A nanobody against an alginate lyase domain-containing protein

The surface this nanobody covers is a patch of helices and loops, mixing charged and nonpolar side chains, on an alginate lyase domain-containing protein from Pararhizobium antarcticum. All structures and binding outcomes here come from computation, and none has been measured.

Target: MIAETATVIADLGSDPLVARDDRADIIAWLTEIGSDTIIYFETSAGPKTRRNNHRFWAGLALAQIGRFTNNDGFVDWAEETYNLGVCQIDENGMLPLELDRGGYARNYHVYALRPLLATQHVLEGLGRHPETHCPGAIDRLRTTTTMAIADDGFFERLTGLRQVALPDENTYVSALRLNRLFVF

Starting nanobody: DVQLVESGGGLVQPGGSLRLSCAYSGSTSSIARLDWYRQAPGKERELVAGIMAKKINYADSTNYADSVKGRFTISRDSAKNTVYLQMNSLKPEDTAVYYCNAFVLANLRGYDYWGQGTQVTVSS

Predicted structure:
């Protein structure tokens, strides 16, 4: 929800037809959301939520809000979140907290990969170099997740549990428009 | 490469118990999962129970086929490189060859290694 909202607003923010007064109100609203999101993850979120795909989507939202509002503090938090996420990727290209989702393990690896790739792209566009702490990790996750999409049985064999079907790719792309921007 | 050797099969009466063992050796650090499968004559091989070889999360690392839940228990002794299947309250439909399987992750690919199997017969 927050990442989807930030994606839509980022696209609207680059539209020259958006009136200047509306833009200022949007900036104020996004700044409040960004601040409240950081407060939630730093003070109230549970141990898994602070470190799993929920955090990664919040990181993407903060990257986009920070880009739109020109807020380095938000971009710093997004970069910290990216590094926290990619440094959890194990030697086999998997995220332990998403693997723990059992029959949803494949779904949540796909779901976790997208905000990490999107955040990396936004940060690079802002002149950041986010992959210095855990080099190669994001590529391992991408490789494993891509293979698991192509091989329906991979996560079933790994977890011993039948995997829930992936959402329709076009629906995912519409809801997660940022992933399409990274392909370019 | 991983080698697996099953033991503990045999003939048992309905309601009885057996404990199967599977000793695994070779490149054991790359094993992601250890499973027991079974195959009755004329039927497809089916998963019975599995255990993740390393604790990589906070949840239970075991899973069972519905037909054996509450009766069978998979366990592991990593120091002995052995996985066990305790089978209680055995029924004639549990009669099968039981296979140990290791699912190995190498070069971001998965590979299956199989033991030779051990016969379990539950006579009615």
């Amino acid at each position: 929800m927050i990442a989807e909202t930030a994606t839509v607003i980022a696209d609207l923010g680059s539209d020259p037809l958006v009136a200047r007064d509306d833009r200022a109100d949007i900036i104020a609203w996004l700044t409040e959301i960004g601040s409240d999101t950081i407060i939630y993850f730093e003070t109230s979120a549970g141990p898994k939520t602070r470190r799993n795909n929920h955090r990664f989507w919040a990181g993407l939202a903060l990257a986009q809000i920070g880009r739109f509002t020109n807020n380095d503090g938000f971009v710093d938090w997004a970069e910290e979140t990216y590094n926290l996420g990619v440094c959890q990727i194990d030697e086999n290209g998997m995220l332990p907290l998403e693997l723990d989702r059992g029959g949803y393990a494949r779904n949540y690896h796909v779901y976790a990969l997208r905000p990490l790739l999107a955040t990396q792209h936004v940060l690079e566009g802002l002149g950041r170099h986010p992959e210095t702490h855990c080099p190669g990790a994001i590529d391992r996750l991408r490789t494993t997740t891509t293979m698991a999409i192509a091989d329906d049985g991979f996560f079933e064999r790994l977890t011993g549990l039948r995997q829930v079907a992936l959402p329709d790719e076009n629906t995912y792309v519409s809801a997660l428009r940022l992933n399409r921007l990274f392909v370019f | 490469d991983v080698q697996l050797v099953e033991s503990g099969g045999g003939l048992v009466q309905p309601g009885g118990s057996l404990r199967l063992s599977c000793a695994y050796s070779g490149s054991t650090s790359s094993i992601a999962r250890l499973d027991w499968y079974r195959q009755a004559p004329g039927k497809e091989r089916e998963l019975v129970a599995g255990i993740m070889a390393k604790k990589i999360n906070y949840a239970d690392s075991t899973n069972y086929a519905d037909s054996v839940k509450g009766r069978f228990t998979i366990s592991r002794d990593s120091a002995k490189n052995t996985v066990y299947l305790q089978m209680n309250s055995l029924k004639p439909e549990d009669t099968a060859v039981y296979y140990c399987n290791a699912f190995v992750l190498a070069n971001l690919r998965g590979y299956d290694y199989w033991g030779q199997g051990t016969q379990v017969t539950v006579s009615s």

Residues are numbered sequentially along each chain, not by an antibody scheme. Every mutation is in the binder, and each design is built on and compared with the working design, the best so far.

Design 1. Lys54Leu replaces a CDR2 lysine that only grazes the target's Glu91. Predicted affinity increases, and this becomes the working design. Leucine lightly contacts the target's Asn92, Met94, Leu99 and Leu158, a mostly nonpolar group that probably suits a hydrocarbon side chain better than a charged one.

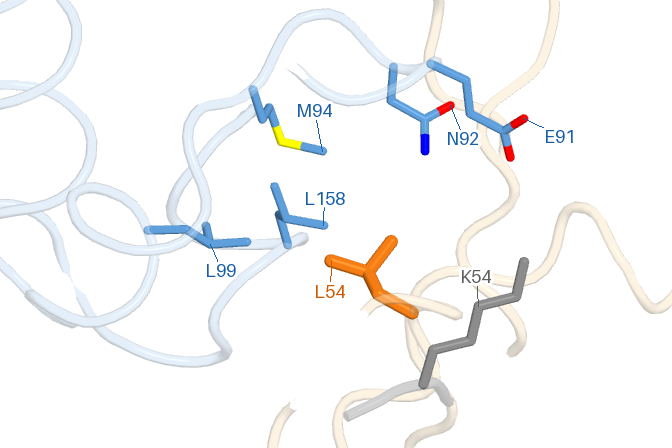
Lys54Leu near the target's Glu91, Asn92, Met94, Leu99 and Leu158, with the old side chain gray, the new one orange and target residues blue. These views use one predicted model apiece and draw its polar contacts as dashes; the description keeps to bonds found in a majority of the models.

Design 2. Tyr58Ile and Phe103Leu exchange two rings for aliphatic side chains. Tyr58, in CDR2, rests on the target's Pro96, and Phe103, in CDR3, on its Arg157 and Leu158. Predicted affinity decreases, so neither is kept. No reliable binding pose emerges. Flat rings may fit proline and arginine better, though either mutation could be responsible.

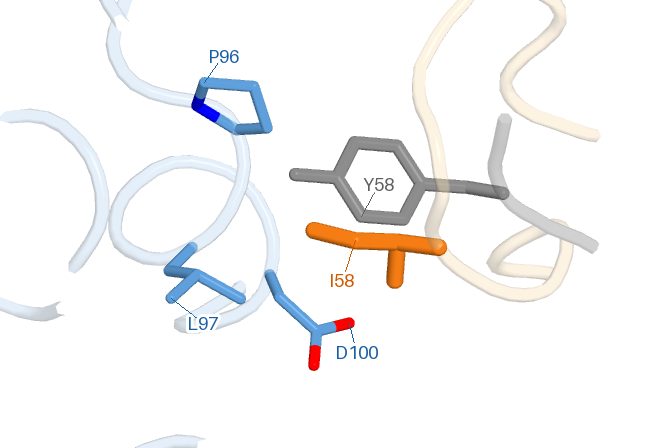
Tyr58Ile beside the target's Pro96, Leu97 and Asp100.

Design 3. Arg33Lys and Ile56Thr alter CDR1 and CDR2. Arg33 lies against the target's Leu158 and Thr159 and hydrogen-bonds to the latter's backbone, while Ile56 leans on the target's Pro96. The pair increases predicted affinity and is carried forward. Lys33 still contacts Leu158 but sits near the like-charged Arg157, and Thr56 only brushes Pro96. The binder's Tyr58 gains contact with the target's Asp90, while its Asn63 loses a hydrogen bond to the Gly160 backbone. These mixed changes do not readily explain the gain.

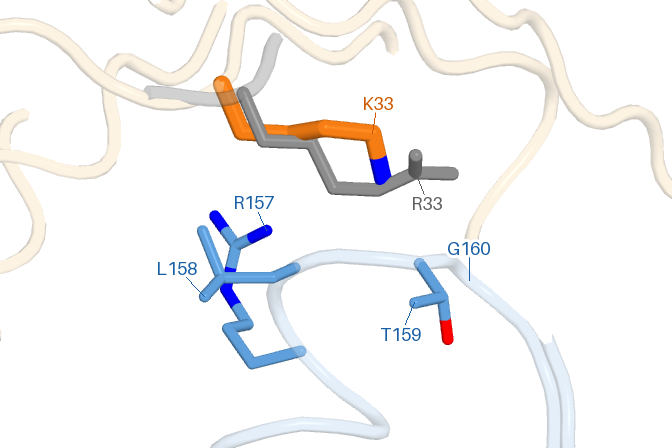
Arg33Lys beside the target's Arg157, Leu158, Thr159 and Gly160.

Design 4. Asn57Arg changes a CDR2 residue at the fringe of the target's Pro96, and Asp112Gln changes a CDR3 residue salt-bridged to its Arg157. Predicted affinity decreases sharply, and the working design stands. The variant cannot be placed with confidence. Neutral glutamine cannot form the salt bridge, a plausible cost, but the bulky new arginine may also contribute.

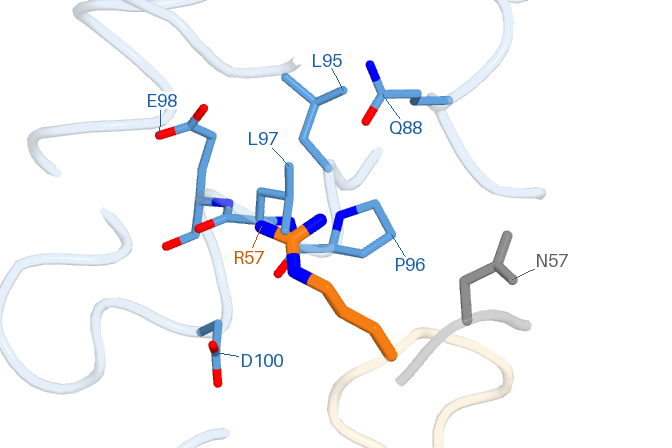
Asn57Arg, overlaid on the earlier pose, near the target's Gln88, Pro96, Leu97 and Asp100.

Design 5. Ala53Asn enlarges a CDR2 residue that has no consistent contact with the target. The result is a decrease in predicted affinity, and the mutation is set aside. Asparagine finds no steady partner either. Elsewhere, the binder's Asp35 loses its salt bridge to the target's Arg157, Lys33 is no longer near that arginine, and Tyr58 leaves the target's Asp90. The effect seems indirect, perhaps through loop shape.

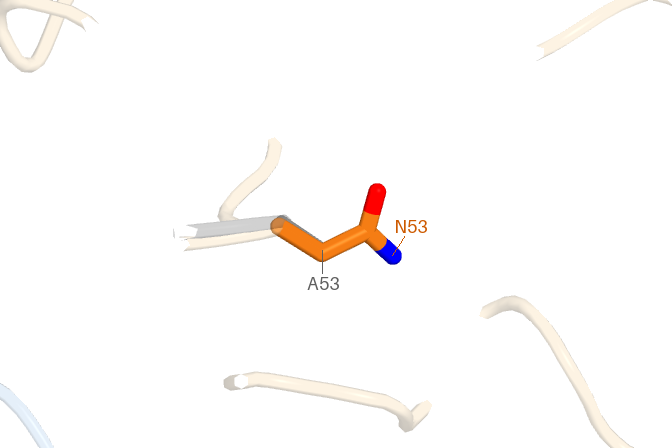
Ala53Asn, with no target residue close enough to be drawn.

Design 6. Met52Phe puts a ring in place of a CDR2 methionine nestled against the target's Leu99, Leu158 and Thr159. A large decrease in predicted affinity follows, and methionine stays. No dependable pose is found. A flexible, unbranched chain can presumably fit among these residues where a rigid ring cannot.

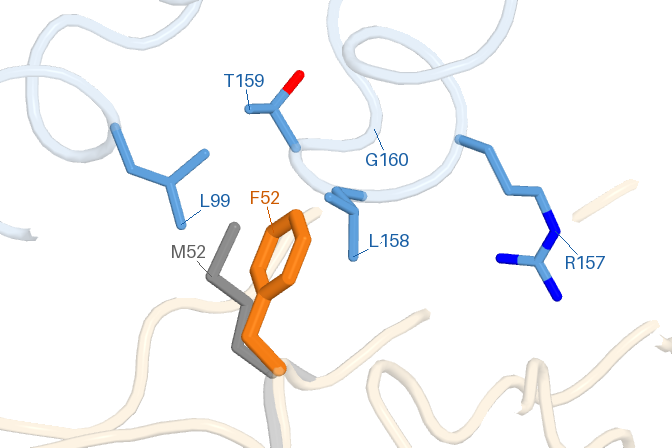
Met52Phe, overlaid on the earlier pose, among the target's Leu99, Leu158 and Thr159.

Design 7. Tyr58Arg and Phe103Asp introduce opposite charges. Tyr58 now hydrogen-bonds to the target's Asp90 and lies against it, Pro96 and Leu99; Phe103 covers the target's Arg157 and Leu158. Predicted affinity decreases steeply, and both are discarded. The binding geometry is left uncertain. Although each new charge could complement a nearby target residue, that may not repay the loss of aromatic packing and the cost of shedding water.

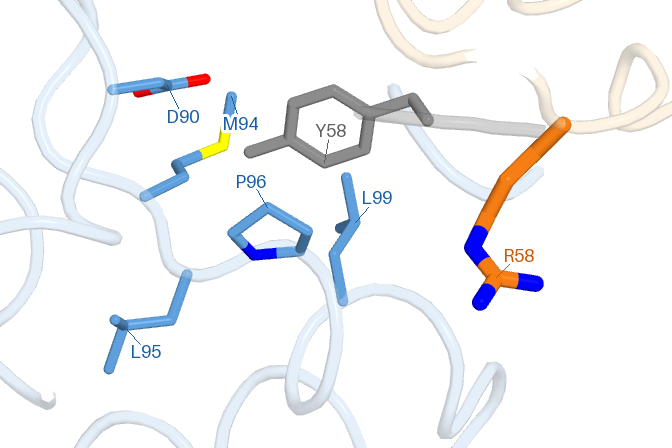
Tyr58Arg, overlaid on the earlier pose, near the target's Asp90, Pro96 and Leu99.

Design 8. Ala53Asn returns together with Lys55Gly, at CDR2 positions that both lack steady target contacts. Predicted affinity increases greatly, and both join the working design. Neither new residue engages the target steadily, but their neighbors rearrange. The binder's Leu54 leaves the target's Met94 to settle on Leu99 and Asp100, and its Tyr58 trades Asp90 for a hydrogen bond to the target's Gln88. Glycine permits backbone angles that other residues disfavor and may let the loop reseat. Since Ala53Asn alone decreases predicted affinity, the gain appears to need Gly55, either by itself or in partnership with Asn53.

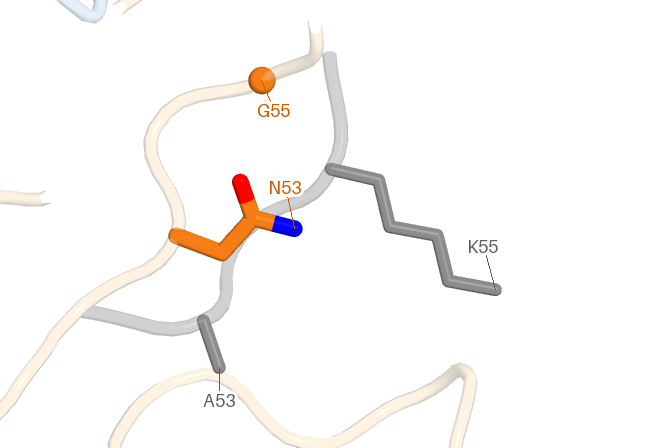
Lys55Gly and Ala53Asn, with the old binder overlaid on the new pose and no target residue close enough to be drawn.

Design 9. Ala32Ile adds bulk to a CDR1 residue that just reaches the target's Leu158, and Asp112Glu lengthens the acid paired with its Arg157. Together they cause a large decrease in predicted affinity and are dropped. No convincing pose remains. The charge is conserved, so crowding at position 32 or altered salt-bridge geometry could be the cause.

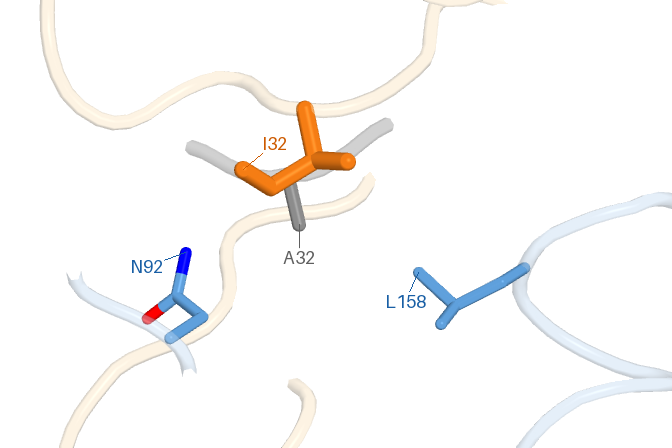
Ala32Ile near the target's Asn92 and Leu158.

Design 10. Ala32Leu and Phe103Tyr enlarge the alanine skimming the target's Leu158 and the ring lying on its Arg157 and Leu158. Predicted affinity decreases markedly, leaving the working design unchanged. Yet Leu32 now meets the target's Asn92, Phe154 and Leu158, and Tyr103 adds Phe154 to the ring's contacts, while the binder's Leu108 loses the target's Thr144. The added bulk may displace CDR3, or the hydroxyl may be buried without a partner. More contact need not mean a better fit.

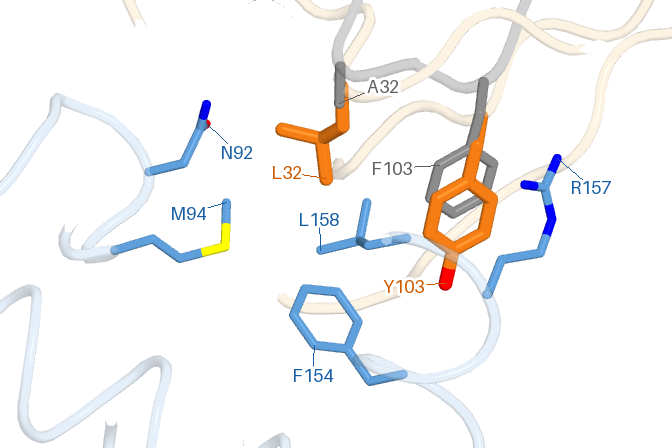
Phe103Tyr and Ala32Leu beside the target's Asn92, Phe154, Arg157 and Leu158.

Design 11. Phe103Gln and Leu108Gln make two CDR3 residues polar. Phe103 sits on the target's Arg157 and Leu158, and Leu108 on its Thr143, Thr144 and Met147. The decrease in predicted affinity is large, and neither is retained. The complex has no well-defined pose, plausibly because amides are poor substitutes for nonpolar packing on these helical surfaces.

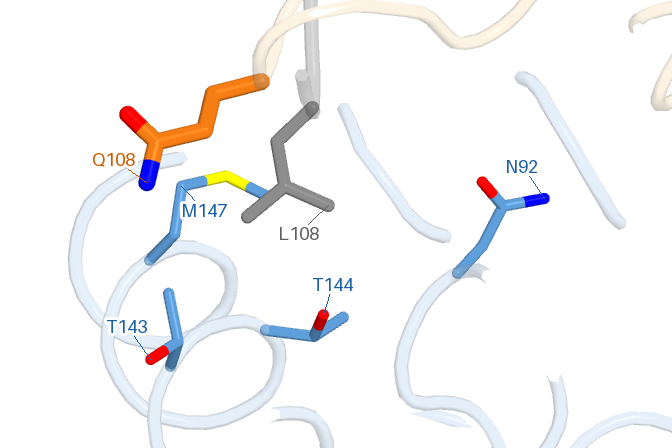
Leu108Gln, overlaid on the earlier pose, near the target's Asn92, Thr143, Thr144 and Met147.

Design 12. Asp35Phe replaces the CDR1 acid salt-bridged to the target's Arg157, and Phe103Trp expands the ring against Arg157 and Leu158. Predicted affinity again decreases sharply, so the working design holds. No trustworthy pose results. The arginine loses a countercharge and may also be crowded by two large rings.

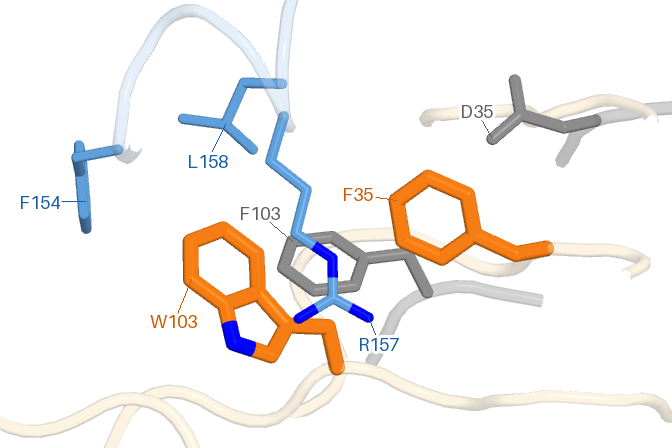
Phe103Trp and Asp35Phe around the target's Phe154, Arg157 and Leu158.

Design 13. Met52Trp alters the contact with the target's Leu99, Leu158 and Thr159, while Leu105Met changes a CDR3 leucine resting on its Asn92 and Phe154. This pair decreases predicted affinity substantially and is not adopted. Its placement on the target is unresolved. As in design 6, a ring at position 52 may fit poorly, which leaves the effect of Met105 unknown.

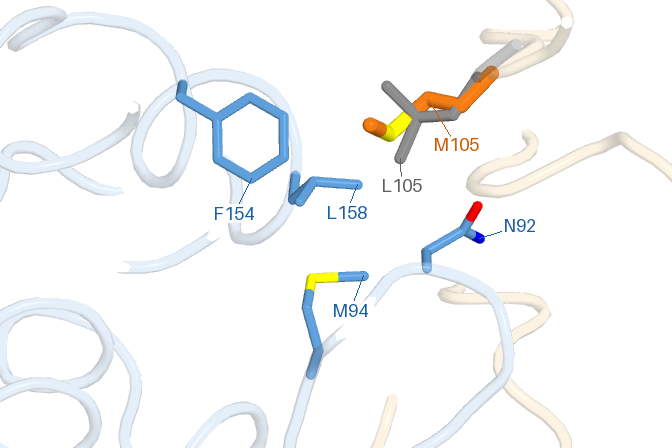
Leu105Met, overlaid on the earlier pose, near the target's Asn92, Met94, Phe154 and Leu158.

Design 14. Phe103Tyr and Leu105Thr bring hydroxyls to the CDR3 positions facing the target's Arg157 and Leu158, and its Asn92 and Phe154, respectively. Predicted affinity decreases by a wide margin, and both are rejected. No pose is credible. Threonine may be too short and polar to cover Phe154, though tyrosine, shared with design 10, is also suspect.

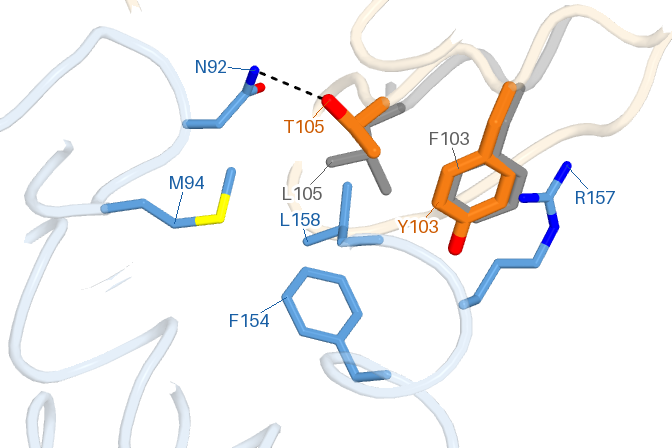
Leu105Thr and Phe103Tyr near the target's Asn92, Phe154, Arg157 and Leu158.

Design 15. Lys33Phe replaces a lysine that lies along the target's Leu158, hydrogen-bonds to its backbone and sits near the positive Arg157. Predicted affinity decreases strongly, and lysine stays. The variant has no settled pose. Removing the like charge evidently does not compensate, perhaps because the site needs a slender hydrogen-bond donor, which both lysine and arginine supply.

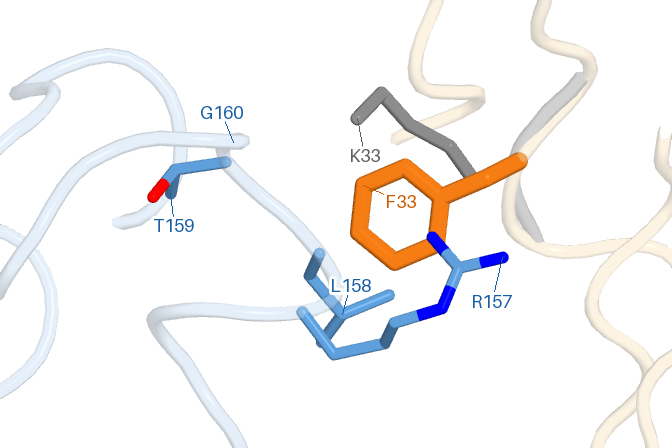
Lys33Phe, overlaid on the earlier pose, beside the target's Arg157, Leu158, Thr159 and Gly160.

The best overall is design 8, carrying Arg33Lys, Ala53Asn, Lys54Leu, Lys55Gly and Ile56Thr. Its predicted affinity is far higher than the starting nanobody's, and its interface is modelled with confidence.

Final nanobody: DVQLVESGGGLVQPGGSLRLSCAYSGSTSSIAKLDWYRQAPGKERELVAGIMNLGTNYADSTNYADSVKGRFTISRDSAKNTVYLQMNSLKPEDTAVYYCNAFVLANLRGYDYWGQGTQVTVSS

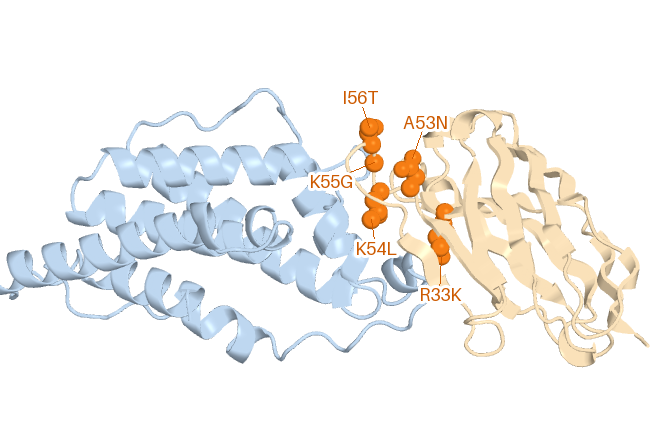
The final complex, with the target pale blue, the binder pale orange and the side chains that differ from the start as orange spheres.

The predictions favor a binder that surrounds the target's Arg157, with salt bridges from Asp35 and Asp112, a hydrogen bond from Asn101 and the ring of Phe103 alongside. The target's neighboring Leu158 takes a backbone hydrogen bond from Lys33 and packing from the flexible Met52. On one flank, the binder's Leu105 and Leu108 cover the target's Phe154 and Met147. On the other, its Leu54 meets Leu99, its Tyr58 lies on Pro96 and Leu97 while bonding to Gln88, and its framework Ser61 bonds to Asp100. Glycine at binder position 55, with Asn53, appears to help seat this side.

The clearest things to avoid are aromatic rings at binder positions 33 and 52, and Asn53 with Lys55 still in place. The predictions also disfavor enlarging Ala32, altering either aspartate, or replacing Tyr58, Phe103 or the CDR3 leucines, although those mutations appear only in pairs and their individual costs remain uncertain.